Changing a minibinder for a CBS domain protein, residue by residue

The target is a CBS domain-containing protein from Halanaerobiaceae, and the sequence used here may be just one domain of it.

Target sequence: MSLVRDYMIRTMNSVTPEDNIRKAIILMYRSEQSVLPVVDHQNQFVGTIYSNNILKNIIPESFGFLDSSRLFYEVNEAVENLKYVKDENVGKYMARNRDAVKEKSDMKKIADIMLNNKESLLFVVNDEGFLRGFIERSNLLHYLLDEAENHSK

The binder is a helical miniprotein of 64 residues.

Starting design: MRFKLTKEQREFAEKLIRKVQKDEVTKEDIEELYDSKFESLKFIANVVDDETFDKLQEYVKKYL

Computed backbone of the complex, before any changes:
Amino acid sequence: MSLVRDYMIRTMNSVTPEDNIRKAIILMYRSEQSVLPVVDHQNQFVGTIYSNNILKNIIPESFGFLDSSRLFYEVNEAVENLKYVKDENVGKYMARNRDAVKEKSDMKKIADIMLNNKESLLFVVNDEGFLRGFIERSNLLHYLLDEAENHSK
Amino acid sequence: MRFKLTKEQREFAEKLIRKVQKDEVTKEDIEELYDSKFESLKFIANVVDDETFDKLQEYVKKYL
């Protein structure tokens, strides 16, 4: 039986809800991840901060049905908005889903979930809810390839 | 997973693992890890046992 932990990438890179957005942005680019797990002071997984959730709050949006040739984004406005947003708490912008998966779960069950729900990434926790890593599409494909080659043997 | 570490990155990683296991980690170790040794961090996270992983994670939370 293949476990989630057999295919996950282990990471301890996380932020807390009380961390500022500046810290999250820096960690995203240093880790080359566009999404980070959010953990509390007890190391419990409590949610997810997406780069898109940050961008939505600094990029101006066009309102209504105006001329389609207009650009929806201006870099200068994004920079000005980020001056405020960078000092705000991760908790204000995080998604508070609790849908991490357990590292000792059967990988087949998690593959079914990812395929049926079209999830690109799931964070992985231990039995205590502490962050261990993540499964992304490349890890899912690795599992599927192993299964296909095992049946050929 | 394959990790392409420089000699410096590998030596840092191996030394830090020993420091974690001996409870000798300093704030400067964690700052260096995140400032310039991020590939070492990726390597460590994926090769150490759960106990060492948990201890390092606690040091990271304490010093960052």

The site centers on a target loop that includes Arg10, Thr11, Met12 and Asn13. Nearby are a helix carrying Leu27, Arg30 and Ser31 and a strand carrying Arg132. All structures and binding changes here come from a computational model that assesses predicted interfaces; none is measured. Each mutant is made from, and compared with, the best design so far, called the working design.

1. What does D54E, in the binder's fourth helix, do? It is predicted to be tolerated, with no real gain. Like Asp54, the longer Glu54 forms a salt bridge with target Arg132, and it also packs against that side chain. The binder's Gln57 picks up contacts with target Asn43 and Leu131, but these bring no clear benefit, and Asp54 stays.

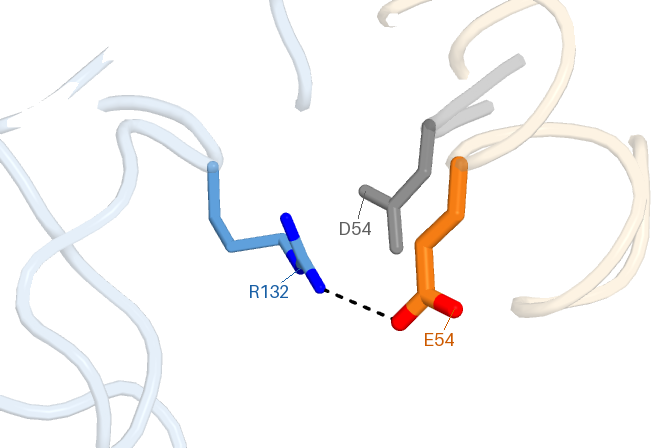
D54E beside target Arg132, with the old side chain in gray, the new one in orange and the target in blue. Dashes in these pictures mark polar contacts in a single prediction; the text follows the consensus of the predictions, so the two can differ.

2. How does Q57G, a turn further along that helix, fare? The prediction is about level. Binder Gln57 packs against target Met12 and hydrogen-bonds to target Asn43, whereas glycine hardly grazes Met12. Those contacts seem to contribute little in this design, but removing them gains nothing, so Gln57 remains.

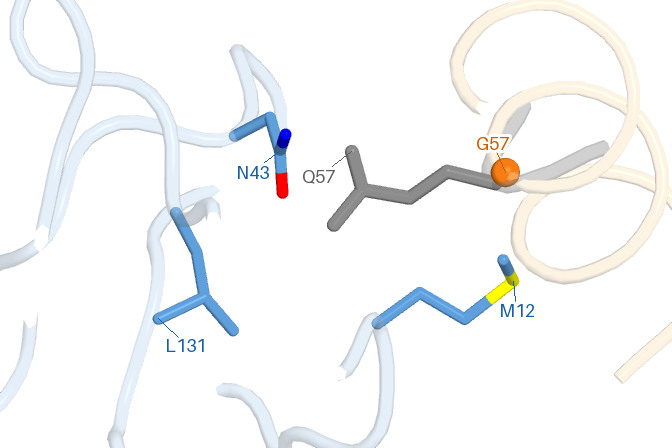
Q57G with target Met12, Asn43 and Leu131.

3. What follows when F53M exchanges a ring in the fourth helix for a flexible chain? The mutant comes out behind in the prediction. Binder Phe53 lies against target Arg10, Thr11, Met12 and Arg132, and with methionine the model cannot place the binder reliably. Both side chains are hydrophobic, so shape or flexibility may matter here.

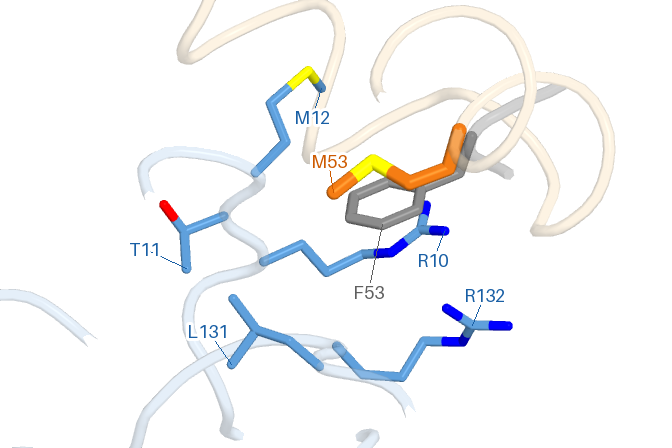
F53M with target Arg10, Thr11, Met12, Leu131 and Arg132.

4. What is the effect of L41A, in the third helix? It is predicted to diminish binding. The binder's Leu41 rests on target Met12, which the short alanine scarcely reaches. Binder Asp50 also moves away from the like-charged target Glu103, but any relief appears too small to offset the thinner hydrophobic cover on Met12.

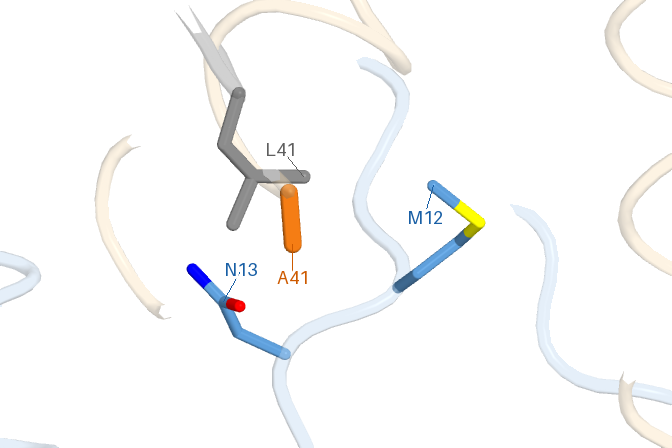
L41A with target Met12 and Asn13.

5. How does the binder respond to N46D, also in the third helix? This change is predicted to be damaging. Binder Asn46 packs against target Arg10 and hydrogen-bonds to its backbone, while the mutant has no dependable placement. An acid near an arginine may sound attractive, but aspartate lacks the amide that lets asparagine donate a hydrogen bond, which could explain the loss.

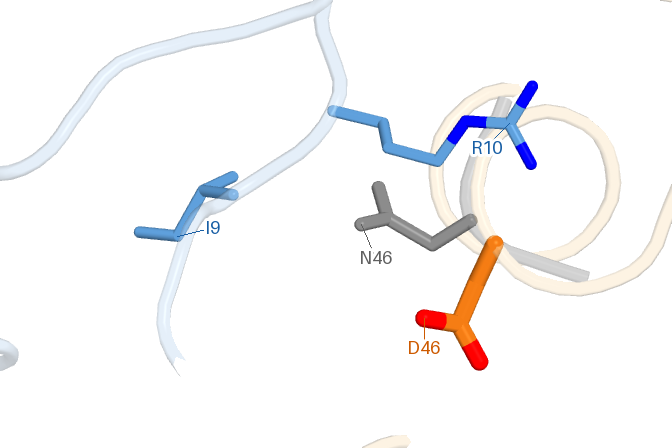
N46D with target Ile9 and Arg10.

6. What about M1F, at the binder's N-terminus? It comes out behind in the prediction. The binder's Met1 touches target Ile9, but phenylalanine finds no consistent contact. Again binder Asp50 moves away from target Glu103 without rescuing the mutant. A flexible chain may reach Ile9 more easily than a rigid ring does.

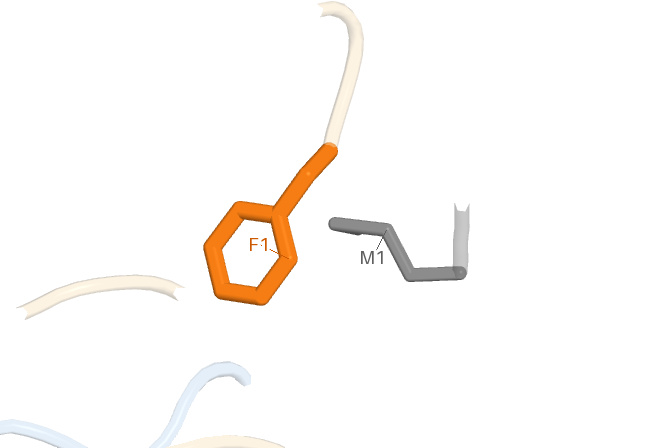
M1F, with the old binder laid onto the new pose and no target residue near enough to draw.

7. What happens when L56Q puts a polar side chain into the fourth helix? It is predicted to diminish binding sharply. Binder Leu56 packs on target Met12, and with glutamine the docking becomes uncertain. A polar amide is probably a poor partner for methionine, since burying it costs hydrogen bonds to water that Met12's side chain cannot readily replace.

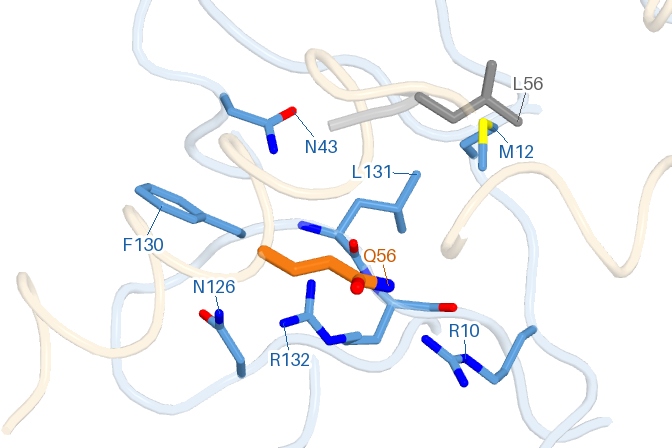
L56Q laid onto the earlier design's pose, with target residues including Arg10, Met12, Asn43 and Arg132.

8. How does F53W, with its larger ring system, compare? It comes out far behind in the prediction. The packing of binder Phe53 against target Arg10, Thr11, Met12 and Arg132 gives way to an arrangement the model cannot settle. Tryptophan may be too bulky for the space between that loop and Arg132.

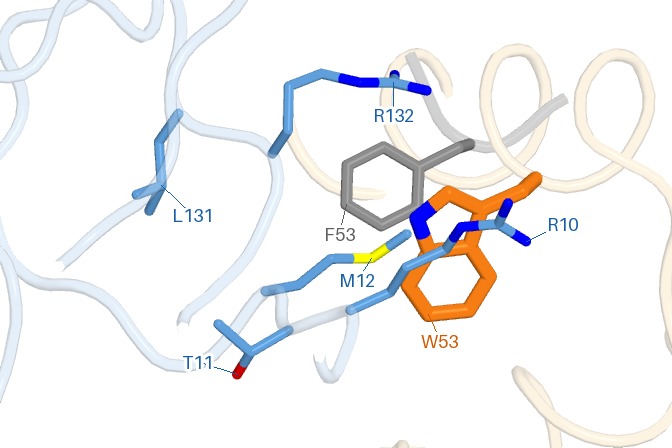
F53W with target Arg10, Thr11, Met12, Leu131 and Arg132.

9. What does V48P do in the loop between the third and fourth helices? It is predicted to be severely damaging. Binder Val48 hydrogen-bonds to target Arg10 through its own backbone, and the mutant yields no trustworthy complex. Proline restricts the backbone and has no amide hydrogen, so it may distort the loop that presents this contact.

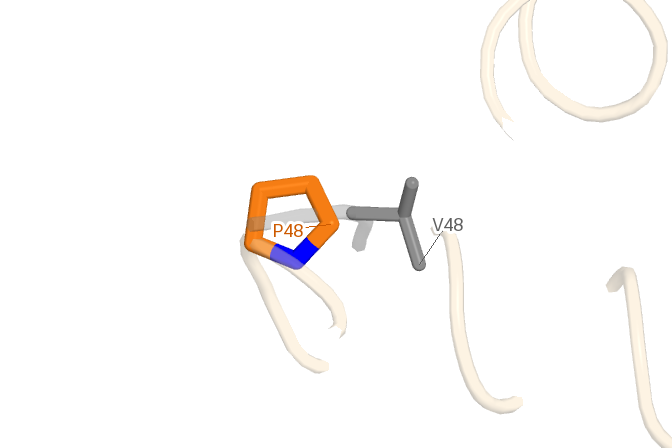
V48P, with no target residue close enough to be shown.

10. What comes of Y34H, in the second helix? The prediction puts it far behind. Binder Tyr34 hydrogen-bonds to target Asn13, and its backbone bonds to target Arg30. With histidine, the binder's position is in doubt. The smaller ring can also make hydrogen bonds, but it may lack the reach of tyrosine's hydroxyl.

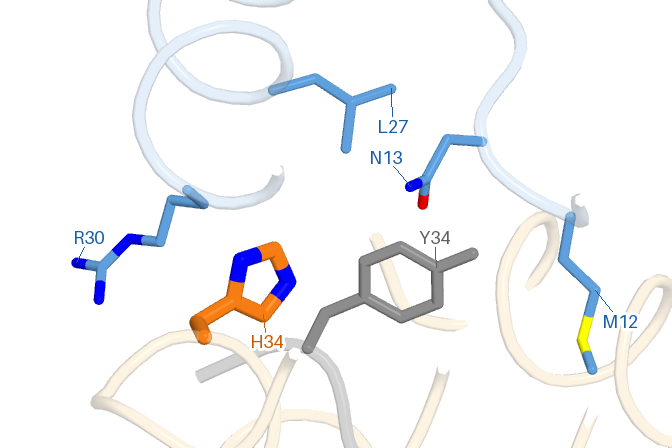
Y34H with target Met12, Asn13, Leu27 and Arg30.

11. What changes when K61M removes a charge near the end of the fourth helix? It is predicted to be tolerated, leaving binding much as it is. Binder Lys61 hydrogen-bonds to the backbone of target His41. Methionine instead packs against target His41 and Asn43, and binder Gln57 also packs on Asn43. The trade looks even, and the starting sequence is still the working design.

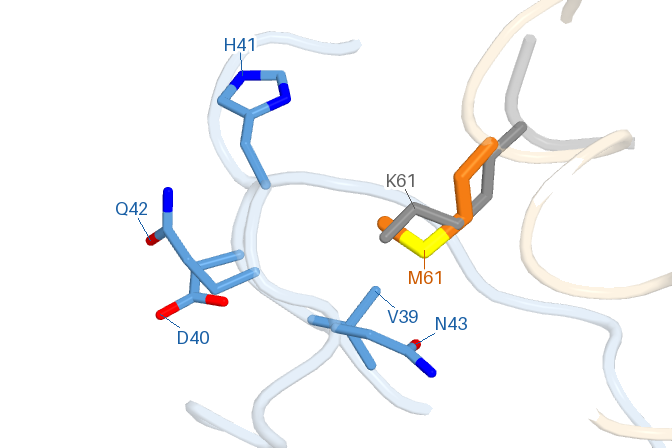
K61M with the target stretch from Val39 to Asn43.

12. How does D50Q, early in the fourth helix, turn out? A large drop in binding is predicted. Binder Asp50 forms a salt bridge with target Arg10 but also lies near the negative target Glu103. Neutral glutamine would remove both attraction and repulsion, and the model finds no secure fit for it. The attraction seems to matter more.

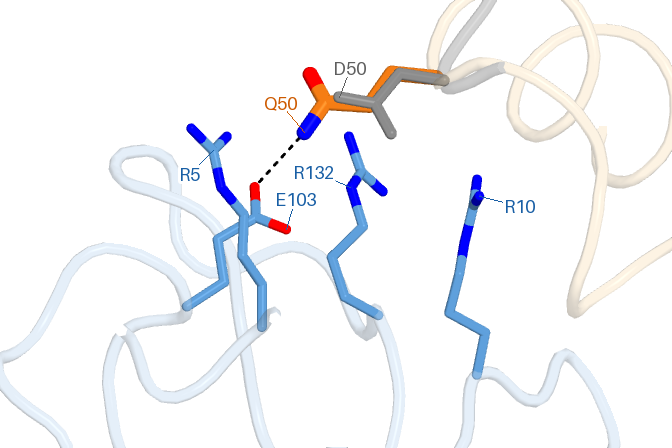
D50Q with target Arg5, Arg10, Glu103 and Arg132.

13. What does K61R do by exchanging one basic side chain for another? It is predicted to boost binding. The binder shifts, and in place of lysine's bond to target His41, Arg61 hydrogen-bonds to target Ser14 and packs on Ser14, Val15 and Val39, while its backbone bonds to target Lys23. Elsewhere, binder Glu31 gains a salt bridge with target Arg30, binder Tyr34 packs on Arg30, and binder Asp50 packs on target Arg132. Binder Phe38 loses its packing on target Asn13, Leu27 and Arg30. Arginine's broad, hydrogen-bonding tip may support this arrangement in a way that lysine and methionine do not. The mutant becomes the working design.

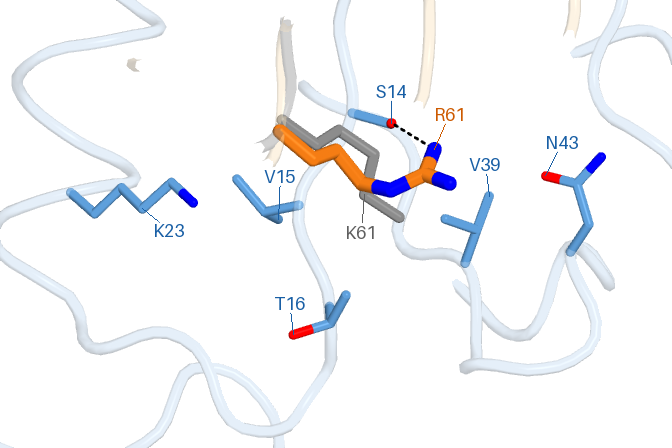
K61R, with the old binder laid onto the new pose, among target Ser14, Val15, Thr16, Lys23, Val39 and Asn43.

14. How does D54E fare with Arg61 in place? This time it comes out behind in the prediction. The salt bridge to target Arg132 survives, but binder Glu31 and Tyr34 lose their new contacts with target Arg30, while binder Phe38 packs on target Asn13, Arg30 and Ser31. The cost may lie in this distant rearrangement, so Asp54 is kept.

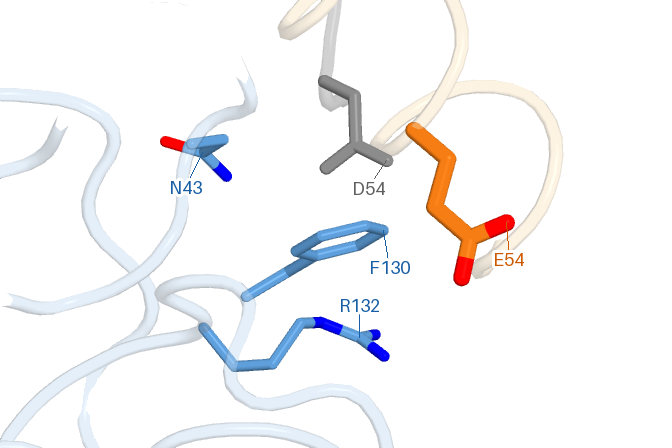
D54E with target Asn43, Phe130 and Arg132.

15. What is the result of L56M, in the fourth helix? It is predicted to be advantageous. Binder Leu56 and Met56 both pack on target Met12, so the contacts alone do not explain the gain. Methionine stays nonpolar, unlike the earlier glutamine, and its flexibility may allow a closer fit. Met56 joins Arg61 in the working design.

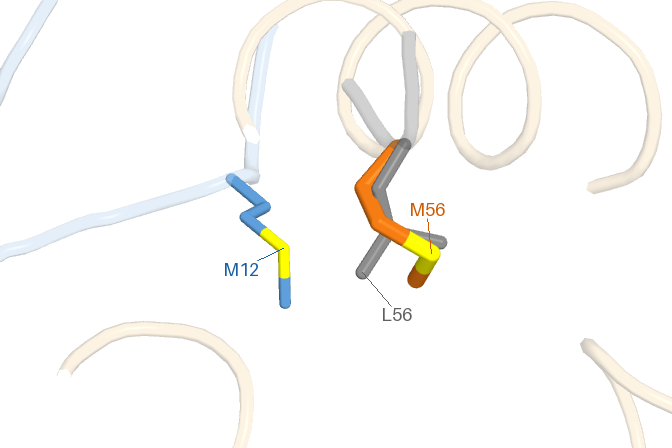
L56M beside target Met12.

16. What does D54E do alongside both Met56 and Arg61? The prediction hardly moves. Either acid forms the salt bridge with target Arg132, although in the mutant binder Leu41 no longer packs on target Met12. Glutamate's extra length has offered no predicted advantage in any of these backgrounds, and Asp54 stays.

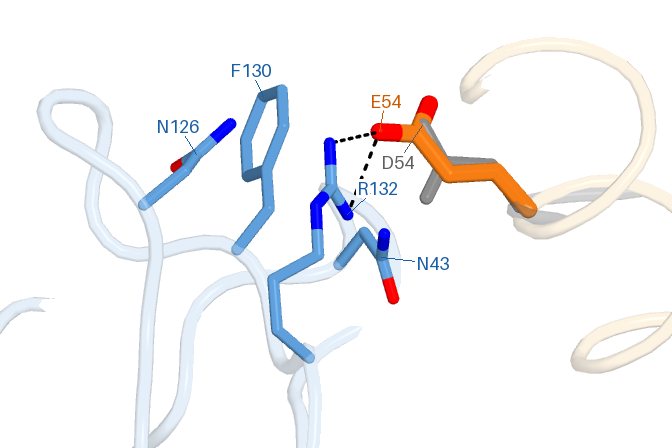
D54E with target Asn43, Asn126, Phe130 and Arg132.

17. How does F53L, a smaller, branched side chain, compare? It comes out ahead in the prediction. Binder Leu53 packs only on target Arg132, giving up phenylalanine's contacts with Arg10, Thr11 and Met12, and binder Leu41 leaves Met12. Target Arg10, however, gains packing from binder Ala45, a backbone hydrogen bond from Val48 and a salt bridge from Asp50. Compact leucine may leave room for these neighbors to close in. Size cannot be the whole story given the earlier methionine result, though that mutant had a different background. Leu53 is carried forward.

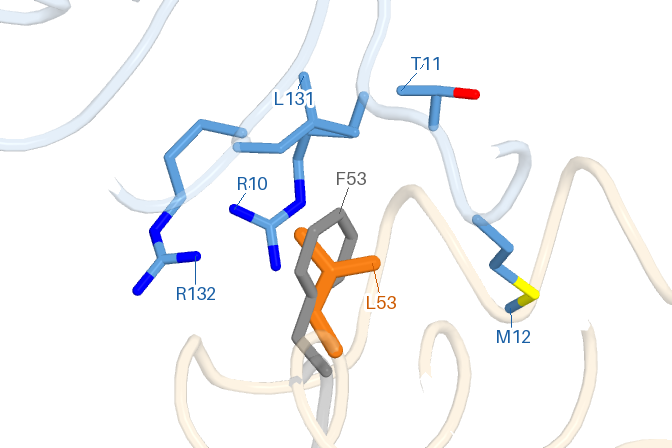
F53L with target Arg10, Thr11, Met12, Leu131 and Arg132.

18. What happens when D50E lengthens the acid early in the fourth helix? It is predicted to diminish binding. Binder Asp50 now forms salt bridges with both target Arg10 and Arg132. Glu50 keeps its contacts with Arg132 but loses Arg10, and it remains near target Glu103. Taken with the glutamine result, this suggests that both charge and length matter, and Asp50 is retained.

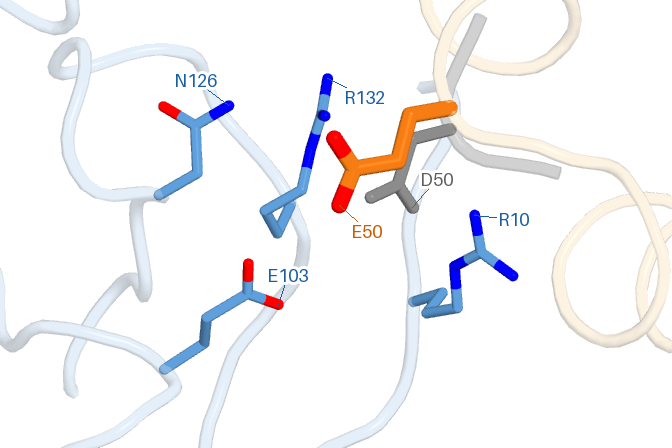
D50E with target Arg10, Glu103, Asn126 and Arg132.

The best design overall combines K61R, L56M and F53L. It comes out far ahead of the start in the prediction, and the model is confident of its interface.

Final design: MRFKLTKEQREFAEKLIRKVQKDEVTKEDIEELYDSKFESLKFIANVVDDETLDKMQEYVRKYL

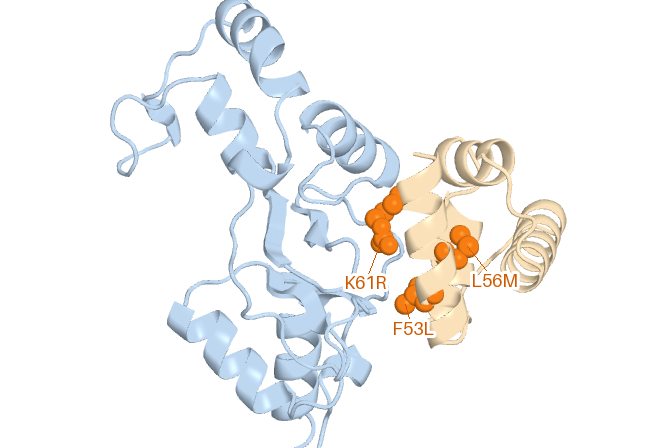
The whole final complex, with the target in pale blue, the binder in pale orange and the side chains that differ from the start as orange spheres.

What does this target want from a binder? Around target Arg10 and Arg132, the predictions favor a short acid at binder position 50 that can reach both, even with target Glu103 nearby. The backbones of binder Ala45 and Val48 also hold Arg10. Binder Asp54 pairs with Arg132, although no neutral residue was tried there, and leucine at position 53 packs against the same arginine.

Target Met12 appears to want nonpolar cover, with methionine preferred at binder position 56 and Ile44, Ala45 and Gln57 packing alongside. The predictions also favor arginine at binder position 61, against target Ser14, Val15 and Val39, and tyrosine at position 34, against target Asn13 and Arg30. Binder Glu31 and Asp35 form salt bridges with Arg30 in the final model, but neither was varied.

The predictions argue most strongly against glutamine at binder position 50 or 56, tryptophan at 53, proline at 48 and histidine at 34. They also disfavor phenylalanine at 1, alanine at 41, aspartate at 46, glutamate at 50 and methionine at 53. Most of these were tried only on the starting sequence, and a change's predicted effect can depend on the rest of the design.